# Side-chain chemistry of a minibinder against an archaeal OB domain

The binding site on this OB domain-containing protein from a Candidatus Woesearchaeota archaeon poses a mixed chemical problem. Aromatic and aliphatic side chains lie beside charged ones, and an extended loop exposes backbone groups that need hydrogen-bonding partners. A binder has to cover the nonpolar surface while accommodating the polar groups around it.

The target sequence is MQKRTLIKDTKNSKEVALFGWVHELRDLANIKFIILRDFSGVIQCAIKKDSKAWDNFSTLTLESVIEIKGKVKDANVKSEEVTIKNFEIEVQEINLINKAENLPIQVVLKDKSIHQKLQPSV

The starting 66-residue minibinder is DILKELVKRAINNQNIIDEEKPGVYHIYAEYDGKVYIFKIYEKDGYIVLTSYNVLTYEEFELLVSR

Modelled complex:
């Protein structure tokens, strides 16, 4: 397994292996995009029509944890979601690590301290 | 149910991975030899669990390690 690169550090390598959540999926006629999120950032990943990863796109769901292997390419990323605008990943391989279970389940906690517990101290 | 208990455990132990945007968090708890990662929405002390993943310890480490 190739060593994992944090999204914020993608500019330091020509080829990377990223781990993260599927934040957004865009399925266009000649190109497919995955917006991938980890705790360090959000990056656009592009799958070209001639890529062997082209057919793996349909297996993905939002919030699933995946591995993306690919090449770092200069780009002008238009998505408002990304934290990196000047690079994208040309996808070579997609590995589904875990398919997210999607539900809403209410967990009602009447405890005013919940908000503080979710806020790290300075 | 067990998911609700694990969410409560994750919050109480402050097992927080990140805040995707204000009020939206990824938190985690260990259970039955796996790591559950929960995406939650919090507002005014109310929690909604929207999705979760179940990972091995090795997969979790890859996701959260620096």
């Amino acid at each position: 397994m190739q060593k994992r690169t944090l999204i914020k550090d993608t500019k330091n390598s020509k080829e990377v292996a990223l781990f993260g959540w599927v934040h957004e999926l865009r399925d266009l006629a000649n190109i497919k995009f995955i917006i991938l999120r980890d705790f360090s950032g959000v990056i656009q990943c592009a799958i070209k029509k001639d890529s062997k990863a082209w057919d793996n796109f349909s297996t993905l769901t939002l919030e699933s944890v995946i591995e993306i292997k690919g090449k770092v390419k200069d780009a002008n990323v238009k998505s408002e979601e990304v934290t990196i605008k000047n690079f994208e990943i040309e996808v070579q391989e997609i590995n589904l690590i875990n398919k997210a279970e999607n539900l809403p389940i209410q967990v009602v906690l009447k405890d005013k301290s919940i908000h503080q517990k979710l806020q790290p101290s300075v | 149910d067990i998911l609700k208990e694990l969410v409560k455990r994750a919050i109480n132990n402050q097992n927080i991975i990140d805040e995707e945007k204000p009020g939206v968090y990824h938190i985690y708890a260990e259970y039955d030899g796996k790591v559950y990662i929960f995406k939650i929405y919090e507002k005014d002390g109310y929690i909604v669990l929207t999705s979760y993943n179940v990972l091995t310890y090795e997969e979790f480490e890859l996701l959260v390690s620096r």

All structures and outcomes here are computed, and none has been checked by experiment. Each mutant is built on the best design so far, called the baseline, and compared with it. Changes always refer to the binder.

## 1. V48K

Val48, in the binder's fourth strand, only grazes target Pro104 and Ile105. The V48K complex is predicted to be tighter than the starting one and becomes the baseline. The lysine itself only brushes Ile105, while binder Ile11 gains contact with target Leu118. The local contacts offer no clear explanation.

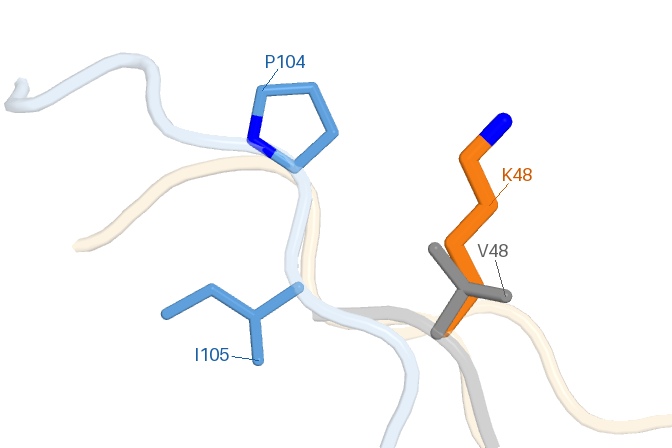
V48K beside target Pro104 and Ile105, with the old side chain gray, the new one orange and target residues blue. The close-ups each come from a single predicted structure, whose polar contacts are dashed; some don't hold up in repeat predictions, and the text doesn't count them.

## 2. S51R

Ser51, further along that strand, rests against target Asn102. After S51R, the binder is predicted to hold the target more loosely, so serine stays. Arginine reaches target Leu62, Glu63 and Ala100 and hydrogen-bonds to Asn102, but binder Glu42 loses its hydrogen bond to target His115. The long side chain may fit only by disturbing the wider interface.

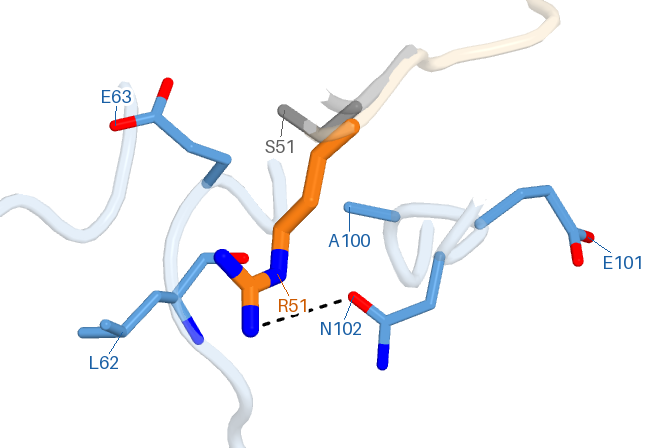
S51R among target Leu62, Glu63, Ala100 and Asn102.

## 3. H26Y/L62R

His26, in the second strand, lies against target Trp21. Binder Leu62, in the second helix, touches target Phe19 and bonds through its backbone to Arg4. Applied together, the changes are neutral for predicted binding and are not kept. Tyrosine adds a hydrogen bond to target Glu63, and arginine a salt bridge to target Glu67. Lost packing by binder Ile17 and Leu63 may offset these gains.

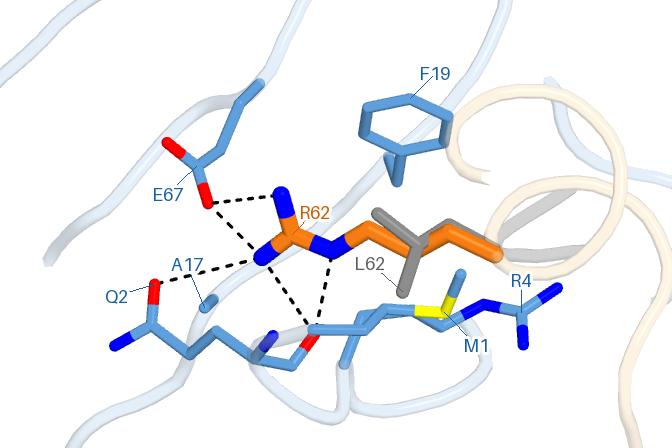
L62R with target Gln2, Arg4, Phe19 and Glu67.

## 4. E20Q

Glu20, in the first strand, packs against target Arg37 and lies near the like-charged target Glu63. E20Q weakens predicted binding and is discarded. Glutamine still touches Arg37, which suggests that attraction to the arginine is worth more than relief from repulsion by Glu63.

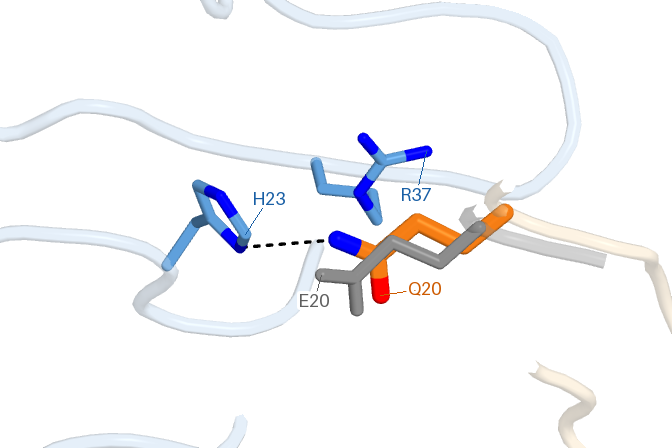
E20Q near target His23 and Arg37.

## 5. E20D

The same glutamate beside target Arg37 is now shortened to aspartate. The computed consequence is essentially no difference, and Glu20 remains. Aspartate forms a salt bridge with Arg37. Read alongside the glutamine mutant, this suggests that charge matters more here than length.

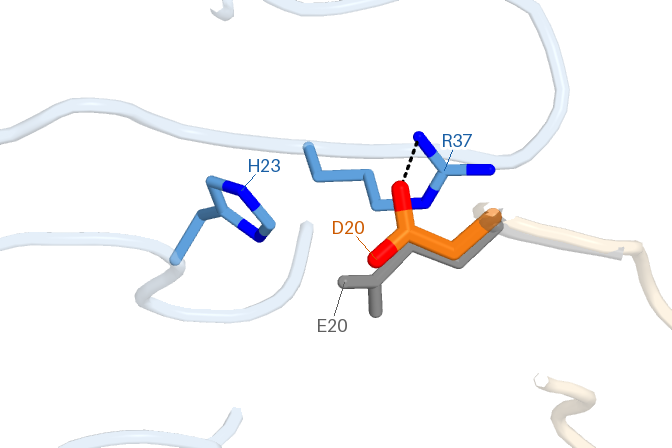
E20D near target His23 and Arg37.

## 6. I47E/T50V

Both positions lie in the fourth strand. Ile47 packs against target Val107, Leu109 and Ile114, with a backbone bond to Val107, while Thr50 pairs with the backbone of target Leu103. The mutant is expected to bind more loosely and is set aside. Glu47 pairs with Leu109 instead, and Val50 loses the bond to Leu103. Either a charge among nonpolar residues or the weakened strand pairing could be responsible.

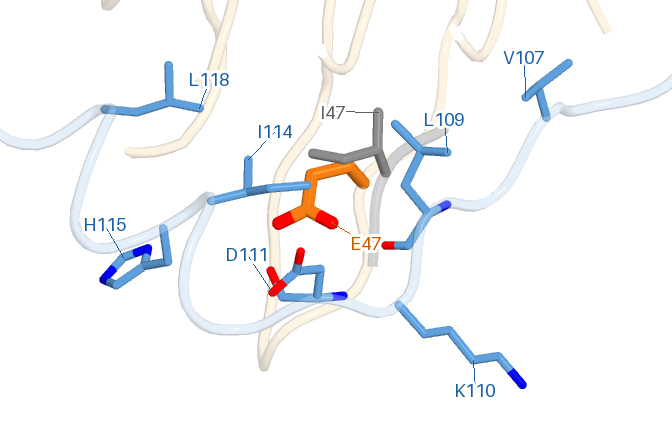
I47E with target Val107, Leu109 and Ile114.

## 7. Q14E/I47L

Gln14, in a loop, hydrogen-bonds to the backbone of target Lys117, and Ile47 sits against target Val107, Leu109 and Ile114. The modelled complex is less tight than the baseline, which stands. Glutamate loses the hydrogen bond, plausibly because it lacks glutamine's amide donor. Leucine keeps Leu109 and Ile114 but leaves Val107. The two effects cannot be separated.

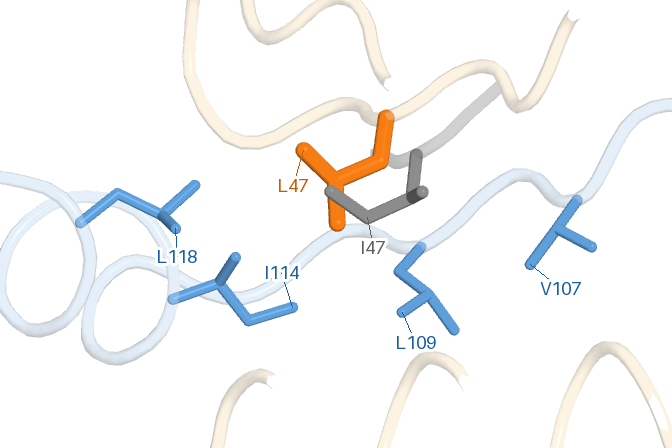
I47L with target Val107, Leu109, Ile114 and Leu118.

## 8. K8R

Lys8, in the first helix, leans on target Leu109. After K8R, the predicted hold on the target is about the same, and lysine is retained. Arginine makes only glancing contact with Leu109, so this particular contact probably contributes little.

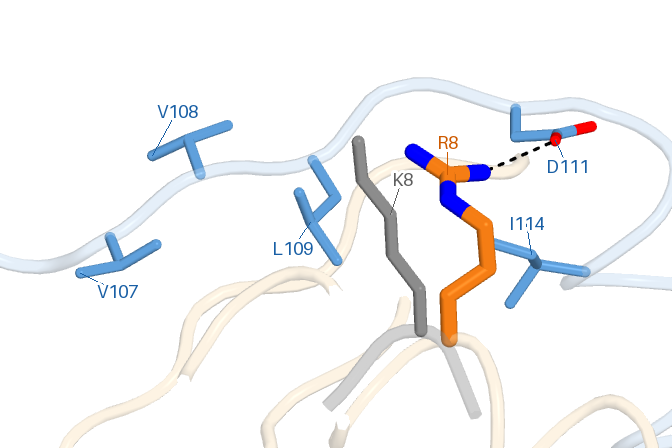
K8R near target Val107, Leu109 and Asp111.

## 9. I27V

Ile27, in the second strand, makes marginal contact with target Leu118. Applied to the baseline, I27V disfavors predicted binding and is dropped. Valine's contact is equally marginal, but binder Ile17 loses its packing against target Trp21. The missing methyl group may help support the binder's own fold, making the effect indirect.

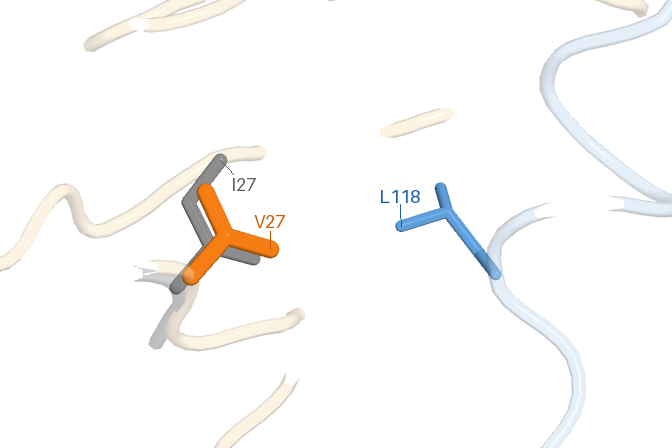
I27V beside target Leu118.

## 10. H26N

His26 lies against the indole of target Trp21. H26N strengthens predicted binding, giving a new baseline that also carries V48K. Asparagine keeps the Trp21 contact, and binder Asn53 gains hydrogen bonds to target Trp21 and Asn98. A compact polar residue may suit this spot, although those bonds also appear in weaker mutants and cannot alone explain the gain.

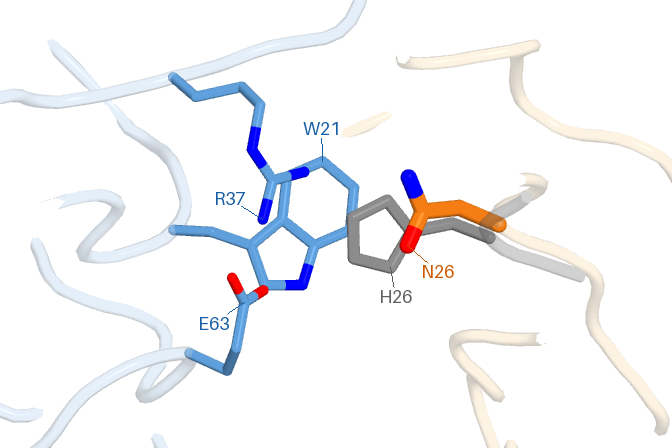
H26N with target Trp21, Arg37 and Glu63.

## 11. Y25M/N26Y

In the second strand, Tyr25 packs against target Leu118, and Asn26 against target Trp21; Tyr25 also hydrogen-bonds to target Gln119. The computed result is a large loss of binding, and neither change is kept. Methionine retains Leu118 but loses the hydrogen bond, and binder Ile40 parts from Leu118. Tyr26 again reaches target Arg37 and Glu63. Because it was tolerated in mutant 3, Y25M is a plausible contributor, though the gain from Asn26 is also given up.

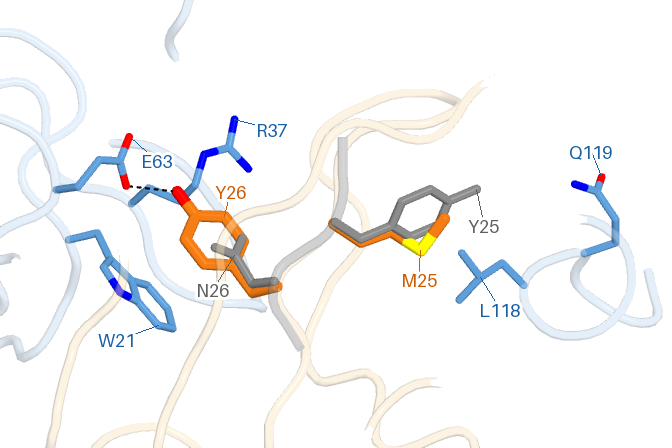
Y25M/N26Y with target Trp21, Arg37, Glu63, Leu118 and Gln119.

## 12. V64L

Val64, in the second helix, just reaches target Arg4 and Phe39. The V64L mutant is expected to be far looser than the baseline and is discarded. Leucine packs against Phe39, while binder Asn53 loses contact with target Val65. The larger side chain may shift the way the helix sits, at a cost exceeding the added contact.

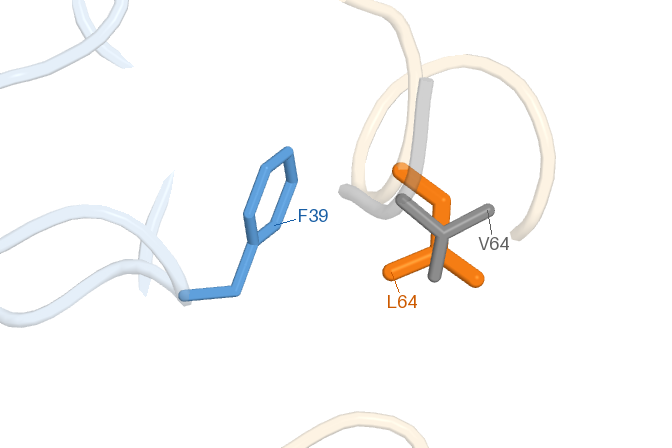
V64L beside target Phe39.

## 13. Q14E/Y46E

Gln14 bonds to the backbone of target Lys117, and Tyr46, in the fourth strand, skims target Leu109 and Lys110. This complex is predicted to be less tight, leaving the baseline unchanged. Glu46 makes a salt bridge with Lys110, but Glu14 again loses the backbone bond. Both Q14E mutants fare worse, which implicates that change without isolating it.

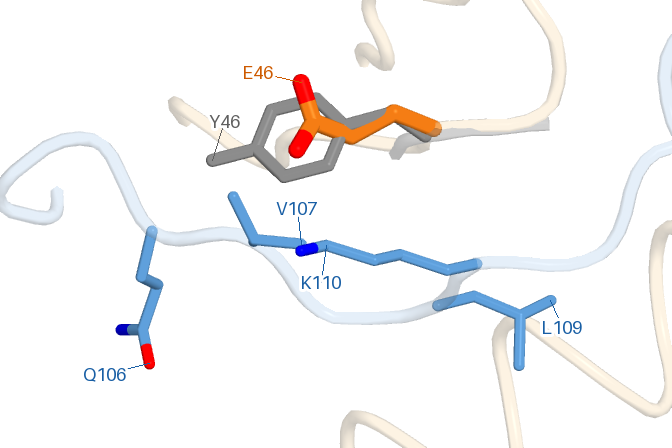
Y46E with target Val107, Leu109 and Lys110.

## 14. I40L/S65R

Ile40, in the third strand, packs against target Leu118, and Ser65, near the C terminus, makes backbone and side-chain hydrogen bonds to target Arg4. After both changes, the modelled hold is far looser, so neither is retained. Leu40 has no persistent target contact, and Arg65 loses the bonds while bringing a positive charge near Arg4. Either disruption could account for the loss.

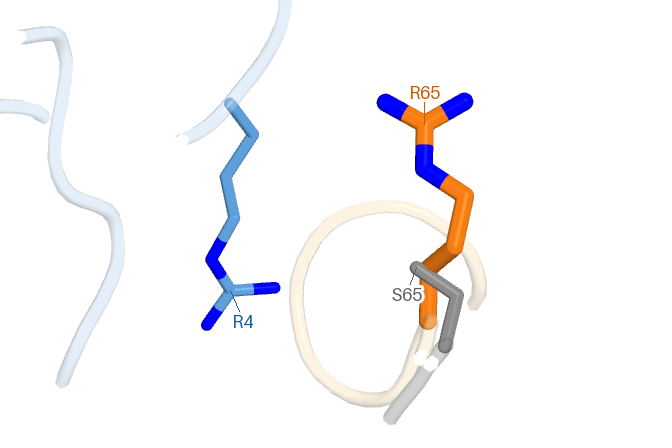
S65R beside target Arg4.

## 15. Y46F/S51R

In the fourth strand, Tyr46 lightly touches target Leu109 and Lys110, and Ser51 rests on target Asn102. Together the changes strongly disfavor predicted binding and are dropped. Phenylalanine packs against Lys110, while arginine leaves Asn102 for target Leu62 and Glu63. S51R is unfavorable alone and probably contributes, but the missing tyrosine hydroxyl may also matter.

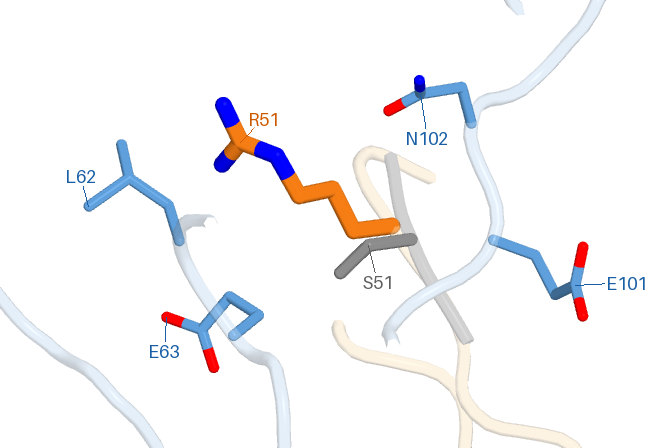
S51R among target Leu62, Glu63, Glu101 and Asn102.

## 16. I47V/L62T

In the current baseline, Ile47 packs against target Ile114, while binder Leu62 touches target Phe19 and bonds through its backbone to Arg4. The pair strengthens predicted binding and joins the baseline. Val47 makes backbone bonds with target Val108 and Leu109 and packs against both, as well as Ile114. Thr62 keeps the old contacts and adds packing against Arg4. A smaller β-branched residue at 47 may allow closer strand pairing, though neither change is tested alone.

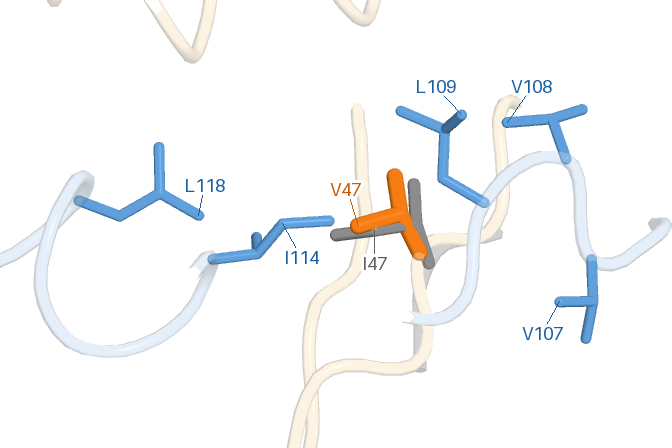
I47V with target Val107, Val108, Leu109 and Ile114.

## 17. E20Q/V64Q

Glu20 now forms a salt bridge with target Arg37, and Val64 lies at the fringe of target Arg4 and Phe39. The computed consequence is a large loss, and the baseline stands. Gln20 replaces the salt bridge with a hydrogen bond, Gln64 only brushes Phe39, and binder Ile17 and Asn26 both lose contact with target Trp21. The result agrees with the earlier penalties for neutralizing position 20 and enlarging position 64.

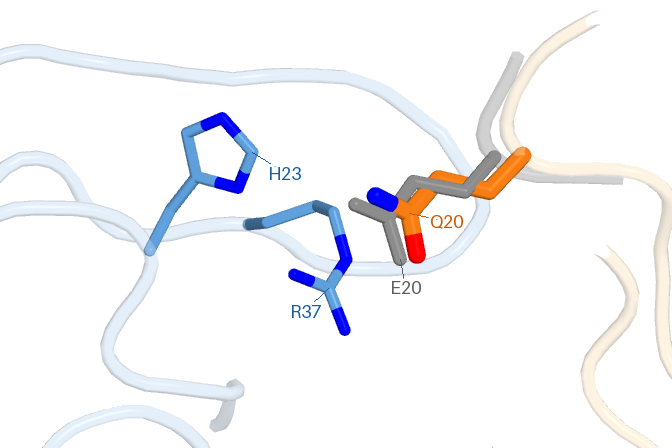
E20Q near target His23 and Arg37.

## The final design and what the target asks of a binder

The best design carries H26N/I47V/V48K/L62T and is predicted, with a confidently modelled interface, to bind far better than the starting minibinder.

Its sequence is DILKELVKRAINNQNIIDEEKPGVYNIYAEYDGKVYIFKIYEKDGYVKLTSYNVLTYEEFETLVSR

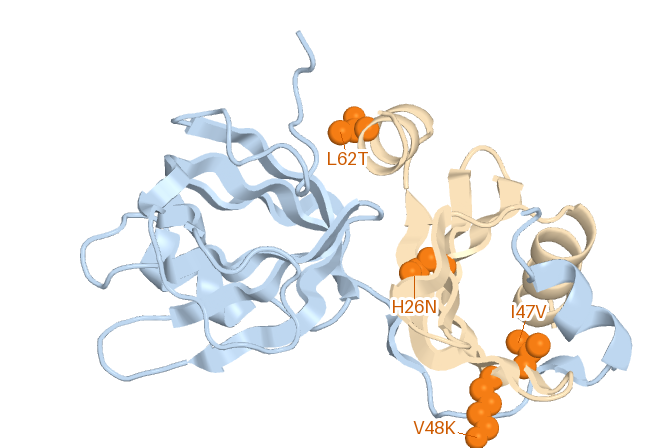
The final complex, with the target pale blue, the binder pale orange and the side chains that differ from the start as orange spheres.

The predictions favor a binder whose fourth strand pairs with the target backbone from Glu101 to Asp111, chiefly through binder positions 45, 47, 49, 50 and 52. Along this strand they prefer lysine to valine at 48, serine to arginine at 51, and a small nonpolar valine at 47, the last selected together with threonine at 62.

Two nonpolar patches flank the strand. Binder Ile11, Ile16, Tyr25 and Ile40 cover target Leu118, while Ile17, Ile37, Leu63 and the compact Asn26 cover target Trp21. The favored polar partners are an acid at 20 for target Arg37, glutamine at 14 for the backbone of target Lys117, and serine at 65 for target Arg4, although the evidence for the last two comes only from paired changes.

The predictions argue against neutralizing position 20, enlarging Val64 or trimming Ile27, and more tentatively against a charge at 47. Added contacts and salt bridges are a poor guide by themselves, since several mutants gain them without any improvement in predicted binding.